Minibinder replacements against a cupin domain-containing protein

A methionine, with its long and flexible nonpolar side chain, sits on a short helix of the target, a cupin domain-containing protein from Bacillota. This helix and neighboring loops rich in proline, lysine and arginine form the site considered here. The binder is a 67-residue minibinder with two helices.

Target sequence: MAKKYVLIEEPKPAPQDEMLKGILRRVAWLDDNVIKGAPYFDAAWIVKEIPKRPRINLHRHDFDEFLGFMGADPENHMDLGCEVEVQVDDDIMILRKTCLIFIPAGVKHGIGAVTNLTRPVLCYSGGPNAAYIAIKEENA

Starting binder sequence: SNEELLKLLNELKKEFTSYPFDLYYVAMEIYRKGKISYEDAKEISKILGEMLDMFDKYDKRLKKILQ

Computed backbone of the complex, before any changes:
Amino acid sequence: MAKKYVLIEEPKPAPQDEMLKGILRRVAWLDDNVIKGAPYFDAAWIVKEIPKRPRINLHRHDFDEFLGFMGADPENHMDLGCEVEVQVDDDIMILRKTCLIFIPAGVKHGIGAVTNLTRPVLCYSGGPNAAYIAIKEENA
Amino acid sequence: SNEELLKLLNELKKEFTSYPFDLYYVAMEIYRKGKISYEDAKEISKILGEMLDMFDKYDKRLKKILQ
Repeated sequence: MAKKYVLIEEPKPAPQDEMLKGILRRVAWLDDNVIKGAPYFDAAWIVKEIPKRPRINLHRHDFDEFLGFMGADPENHMDLGCEVEVQVDDDIMILRKTCLIFIPAGVKHGIGAVTNLTRPVLCYSGGPNAAYIAIKEENA
Repeated sequence: SNEELLKLLNELKKEFTSYPFDLYYVAMEIYRKGKISYEDAKEISKILGEMLDMFDKYDKRLKKILQ
């Protein structure tokens, strides 16, 4: 009898892990390629500072996205323990508190510098399955 | 002064760090499009990671001299 759920304990390796293994510790990855029809979710600990660069590398999706950052100290859970530079559209923010950003489909965004890192910070993002959004727009 | 030189070193570090990230984004895009293999993308990613580690290592050594 097939189970009605799937337990995922290890994200699948990706080629970018070689470059990012000194900076990130990925803990979760779920998307349509892992399980057809699944929502998107990606989570990783940022464990090393990233210096400020002249530009932030930007990308965009055809689905809505949540981008979040979470402090790792239970005794100070709303403090990230660092500064995270994030660009959304043309706005550049310096984030110091546990937060969640809603990024509508088509809006450019990217993560820049991570500075003054006193402890790891959890970065996560997620969104609906892209096929779900396309079906909904056709039916509306 | 050492303070002025340290400020310049920090500005130059921003430029050097940009190169591996710019190439990373391009390399991963062509990998996702199937234009290079998993193994080639992995090797490129490894080289870029080594560049970041090297830049960090030497930046620390220079700053120690200039302290």

All structures and binding effects described here are computed predictions, and none is a laboratory measurement. Each trial applies one or more script-chosen replacements to the running best, which is initially the starting design. Target residues are identified as such, and all others belong to the binder.

Trial 1. R32N exchanges a long, positive side chain on helix 1 for a short, neutral amide. The starting design has no reliable placement on the target, so the contacts of R32 are unknown. The replacement is predicted to boost binding and is carried forward. N32 makes no consistent contact with the target, so direct interactions do not explain the gain. Removing a positive charge may ease the approach to a site rich in basic residues.

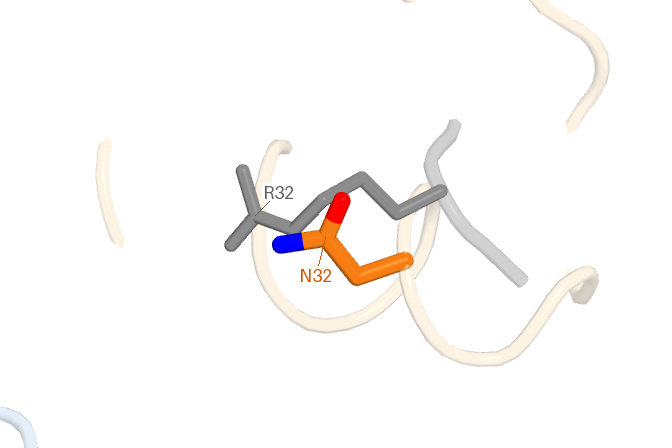
Close-up of R32N, with the old side chain gray and the new one orange; target residues, blue in close-ups, are too distant to be drawn here. Throughout, dashed lines are the polar contacts of just the one model drawn; the discussion ignores those that don't recur across predictions.

Trial 2. D53E lengthens an acidic side chain on helix 2 that only grazes target K48. Predicted affinity is essentially unchanged, and the running best stays as it is. E53 has no lasting partner on the target, which suggests a peripheral position where either acid serves.

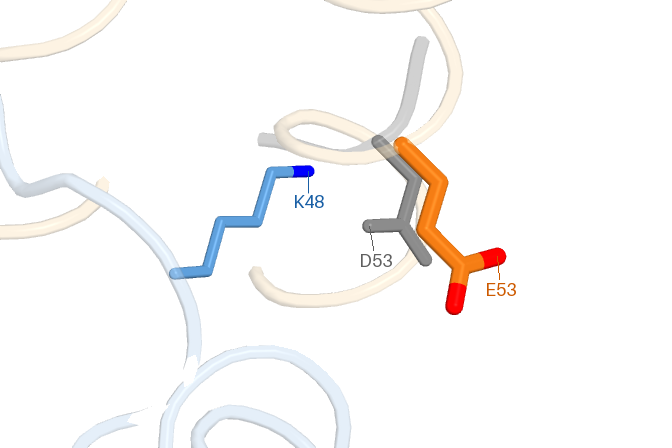
D53E, shown with target K48.

Trial 3. S45R replaces a helix 2 serine that rests against target Q16 and hydrogen-bonds to the backbone of target P15, Q16 and M19. Its own backbone also bonds to that of target M19. The modelled interface deteriorates sharply, and S45 is retained. The variant cannot be placed with confidence. Serine probably lets the two backbones approach closely, leaving too little room for arginine.

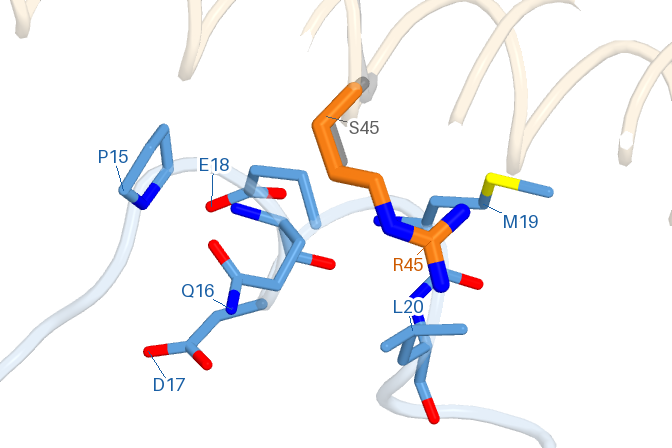
S45R laid onto the earlier design's pose, with target P15, Q16, D17, E18, M19 and L20.

Trial 4. K14L and Y31R on helix 1 are combined with D53E on helix 2. K14 lies against target P54, Y31 lies against target P15, and D53 brushes target K48. The variant comes out far behind in the prediction and is discarded. No dependable binding geometry emerges. Since D53E alone is neutral, suspicion falls on the other replacements. Arginine may be a poor substitute for an aromatic ring against proline, although its effect is not isolated.

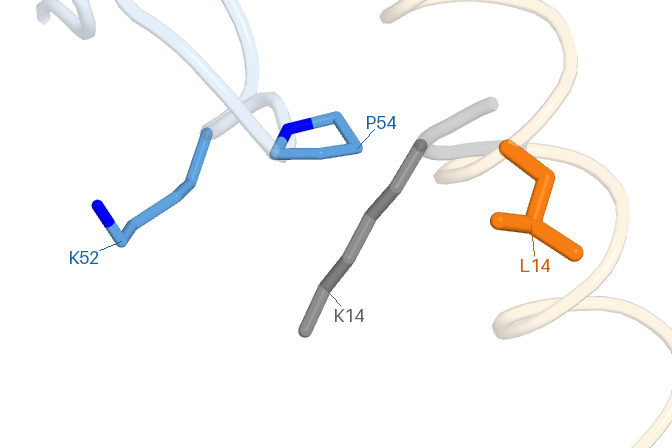
K14L laid onto the earlier design's pose, with target K52 and P54.

Trial 5. Y31F removes the hydroxyl from the ring beside target P15, while L48A shortens a helix 2 side chain that touches target M19. The variant comes out about level in the prediction, and neither replacement is kept. F31 and A48 retain the same partners. Y38 gains a hydrogen bond to the backbone of target A14, while S45 loses those to the backbone of target Q16 and M19. The ring at position 31 appears to matter more than its hydroxyl, though the replacements could offset each other.

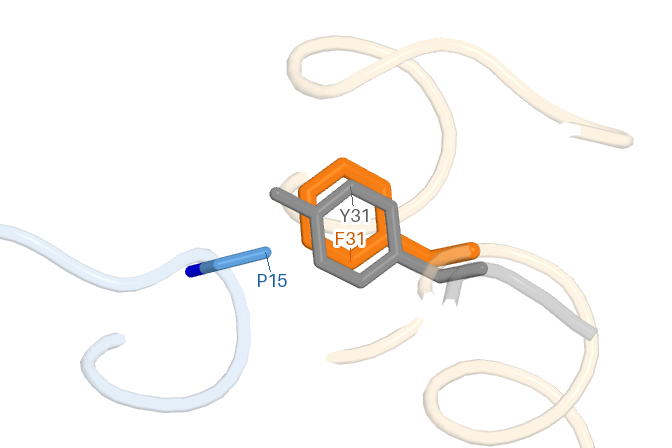
Y31F, shown with target P15.

Trial 6. Y24L on helix 1 and L52R on helix 2 alter residues that both contact target M19, with Y24 also touching target Q16. Predicted affinity increases, and both replacements enter the running best. L24 keeps the tyrosine's partners and adds target L20. R52 hydrogen-bonds to the backbone of target M19 and K21 and lies along target I23, despite the nearby positive charge of target K48. Elsewhere, F21 reaches target I23, and Y25 touches target L58 and bonds to its backbone, while K13 and T17 lose loop contacts. Leucine plausibly fits the nonpolar patch well, and arginine offers hydrogen bonds that a leucine side chain cannot make, but their shares of the gain are unknown.

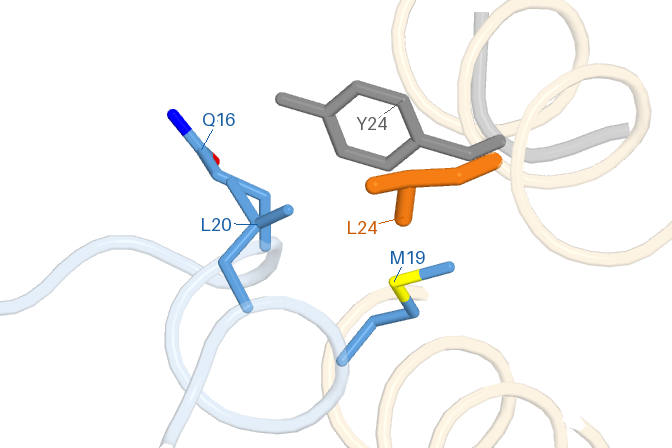
Y24L, shown with target Q16, M19 and L20.

Trial 7. S18T and P20Y enlarge two helix 1 residues. S18 sits against target R53, and P20 makes only glancing contact with target M19. The pair is predicted to diminish binding and is not adopted. T18 touches target P54, Y20 rests on target M19, and K13 and T17 regain their loop contacts. However, E15 loses its salt bridge to target R55, and Y25 and R52 lose hydrogen bonds to the backbone of target L58 and K21, respectively. The extra methyl group of threonine may shift the fit against the loop, but this trial cannot separate the two replacements.

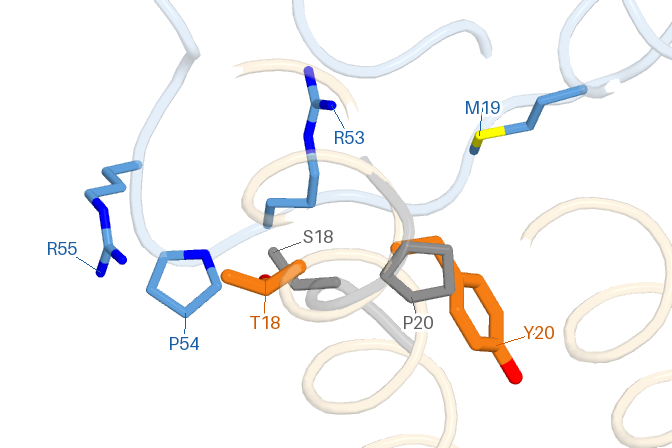
S18T and P20Y, shown with target M19, R53, P54 and R55.

Trial 8. A41M, S45Q and L48K all fall on helix 2. A41 touches target P15, S45 hydrogen-bonds to the backbone of the target helix, and L48 touches target M19. The combination is predicted to destabilize the complex severely, and the running best is unchanged. The binder has no well-defined placement. As with S45R, longer side chains probably crowd a close approach, and lysine also puts a charge beside the nonpolar methionine.

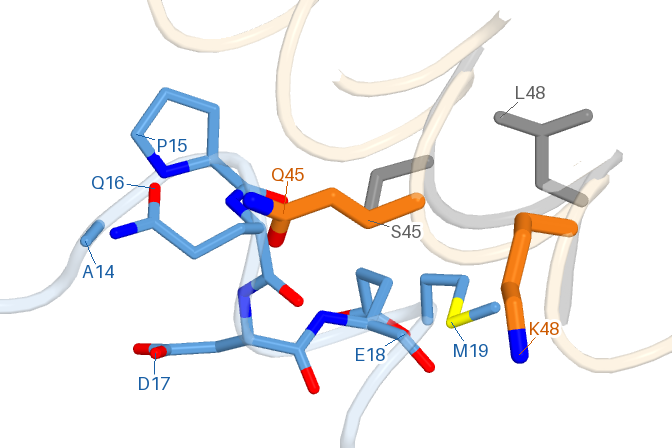
S45Q and L48K laid onto the earlier design's pose, with target A14, P15, Q16, D17, E18 and M19.

Trial 9. E15D, S18A and Y25F each trim a helix 1 side chain. E15 touches target P54 and forms a salt bridge with target R55, and S18 meets target R53. Y25 contacts target N57 and L58, bonding to the latter's backbone. Predicted affinity decreases, and the set is dropped. D15 has no steady partner, A18 still meets target R53, and F25 lies against target R53 and N57. D22 also loses its salt bridge to target R55 and its hydrogen bond to target N57. The shorter acid and missing hydroxyls likely weaken a polar network along this loop.

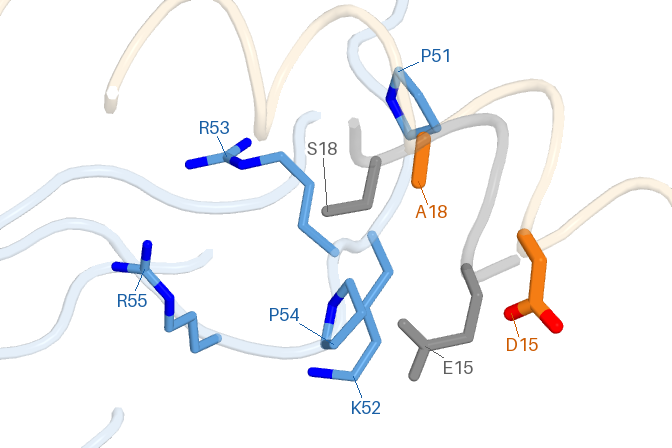
S18A and E15D, shown with target P51, K52, R53, P54 and R55.

Trial 10. A27L enlarges a helix 1 residue that has no sustained contact with the target. The variant comes out ahead in the prediction and becomes the running best. L27 also lacks a steady target partner, and S45 loses its hydrogen bond to the backbone of target Q16, so the contacts do not explain the result. Leucine may instead improve packing within the binder.

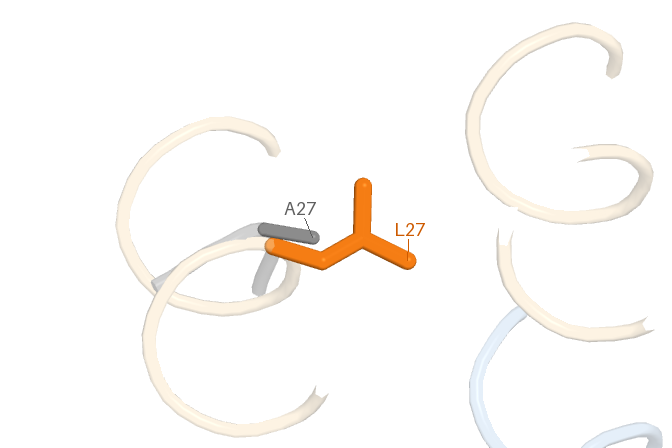
A27L, with no target residue near enough to be drawn.

Trial 11. E15G and D22L on helix 1 accompany G49L on helix 2. E15 rests on target P54, D22 lightly touches target N57, and G49 skims target E18 and M19. Predicted affinity decreases steeply, and none of the replacements is kept. The complex has no trustworthy pose. Removing two acids beside a basic loop and adding bulk beside the target helix are both plausible causes.

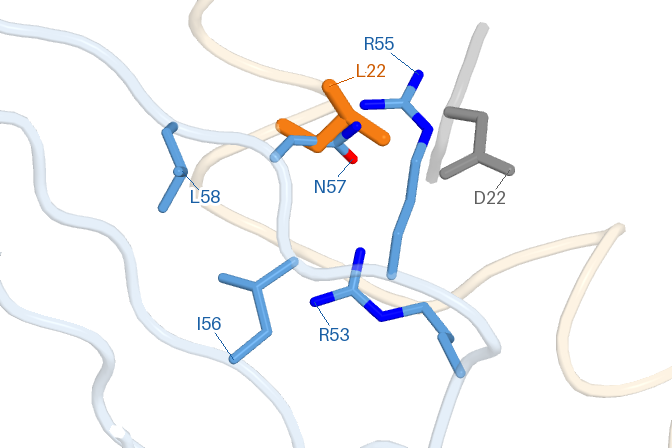
D22L laid onto the earlier design's pose, with target R53, R55, I56, N57 and L58.

Trial 12. F21M and D22E on helix 1 are joined by K46R on helix 2. F21 nestles among target M19, I23, I50 and R53, D22 grazes target N57, and K46 lies against target E18. The modelled interface deteriorates greatly, so the running best stands. E22 and R46 form salt bridges with target R55 and E18, respectively, but M21 touches only target M19 and L20. Y25 loses its hold on target L58, and R52 its bond to the backbone of target K21. The new charge pairs may be unable to compensate for losing an aromatic ring that reaches the target loops.

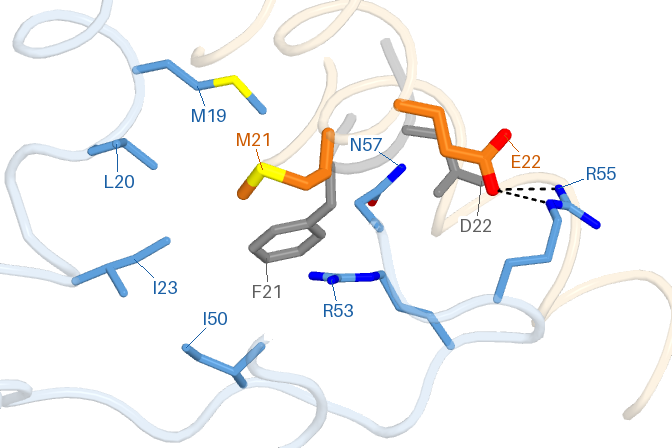
F21M and D22E, shown with target M19, L20, I23, I50, R53, R55 and N57.

Trial 13. Y19E puts an acid in place of a helix 1 tyrosine that has no regular target contact. It is predicted to diminish binding strongly, and Y19 stays. The variant has no reliable placement, a result that direct contacts do not explain. The tyrosine may support the binder's own fold in a way that glutamate cannot.

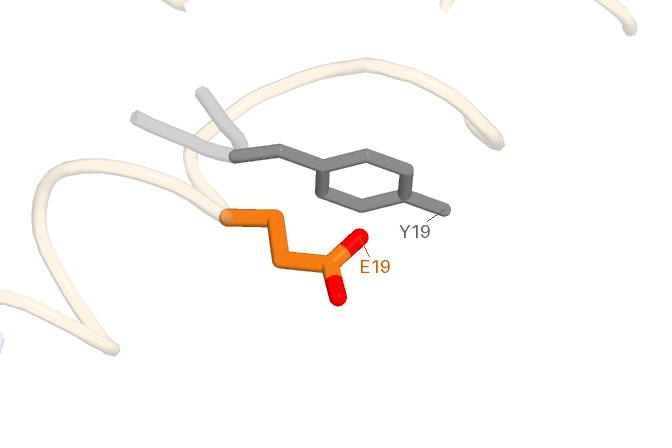
Y19E, with no target residue near enough to be drawn.

Trial 14. K42R, D53E and K60E alter charged residues on helix 2. K42 touches target E18, while D53 and K60 have no steady partners on the target. The set is predicted to stabilize the complex and is carried forward. R42 forms a salt bridge with target E18 and also contacts target P13 and P15. Y38 leaves target A14 for target K12 and W29 and a hydrogen bond to the backbone of target P13. F21 loses target I23, and D56 loses a salt bridge to target K48. The longer reach of arginine is the most visible explanation, although the charge reversal at position 60 could also help near a basic site.

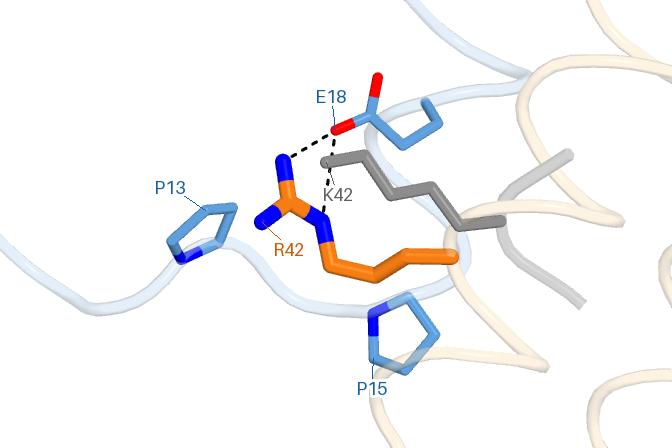
K42R, shown with target P13, P15 and E18.

Trial 15. K14G and P20Y on helix 1 are combined with Y38F on helix 2. K14 and P20 only brush target P54 and M19, respectively. Y38 contacts target K12, P15 and W29 and bonds to the backbone of target P13. The modelled interface improves, and all three replacements join the running best. Y20 rests on target M19 and hydrogen-bonds to its backbone, F38 lies along target P13, A14 and P15, and G14 skims the basic loop. K13, T17 and S18 gain loop contacts, while S18 and Y25 lose hydrogen bonds and F21 leaves target M19. The new rings plausibly suit these nonpolar surfaces. Because P20Y also appears in trial 7, its effect either depends on the accompanying replacements or is outweighed by them.

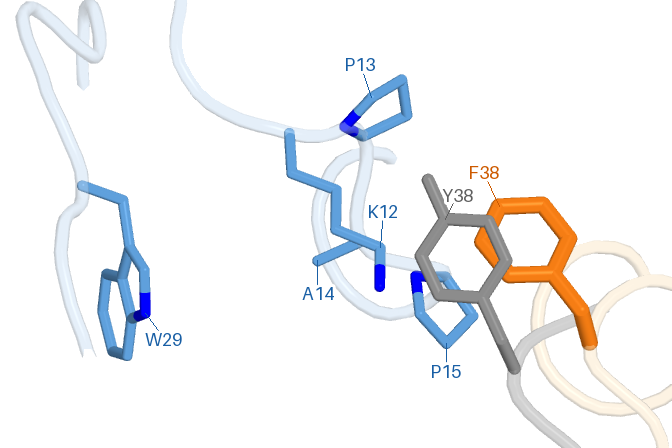
Y38F, shown with target K12, P13, A14, P15 and W29.

Trial 16. Y20L and F21I replace adjacent helix 1 rings with branched side chains, and D56E lengthens an acid on helix 2. Y20 touches and hydrogen-bonds to target M19, F21 contacts target I50, R53 and N57, and D56 grazes target K48. The variant comes out far behind in the prediction and is discarded. L20 still touches target M19 but lacks the hydrogen bond, and I21 no longer reaches target I50. E56 gains a salt bridge to target K48, and Y25 a hydrogen bond to target H59. As in trial 12, added polar contacts appear insufficient to offset the loss of aromatic side chains.

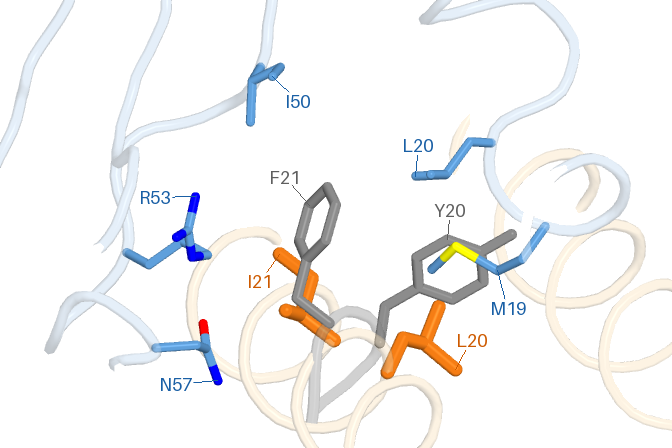
F21I and Y20L, shown with target M19, L20, I50, R53 and N57.

The overall best is the design from trial 15, which carries K14G, P20Y, Y24L, A27L, R32N, Y38F, K42R, L52R, D53E and K60E. It comes out far ahead of the starting design in the prediction, and its interface is modelled with confidence.

Final binder sequence: SNEELLKLLNELKGEFTSYYFDLLYVLMEIYNKGKISFEDAREISKILGEMREMFDKYDERLKKILQ

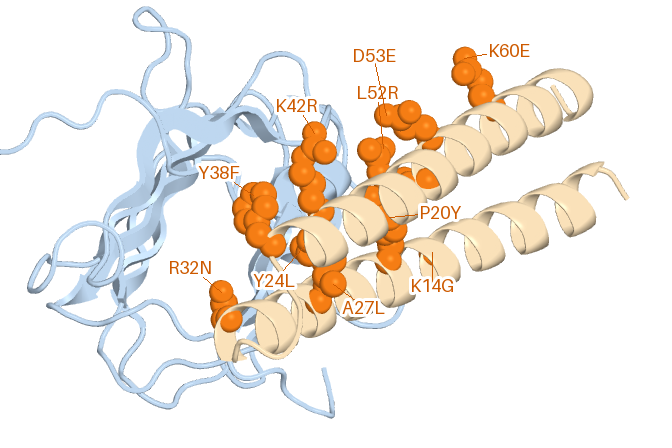
The whole final complex, with the target pale blue, the binder pale orange, and side chains that differ from the start shown as orange spheres.

The predictions favor a binder that surrounds target M19 with nonpolar surface and hydrogen-bonds to the nearby backbone. Y20, L24 and L48 supply that surface, while Y20, S45 and R52 supply the bonds. Aromatic rings at positions 31 and 38, together with the small A41, cover target P15, and R42 pairs with target E18. Along the basic loop, the favored arrangement is an aromatic F21 against target I50, R53 and N57, a small polar S18, and acids at positions 15 and 22 that reach target R55.

The predictions disfavor a long side chain in place of S45 and an acid in place of Y19, even though the latter has no steady target contact. Evidence from combined replacements, which is less certain for any one position, also argues against positive charges at positions 31 and 48, trimming the polar groups that face the loop, and giving up the ring at position 21 in exchange for salt bridges elsewhere.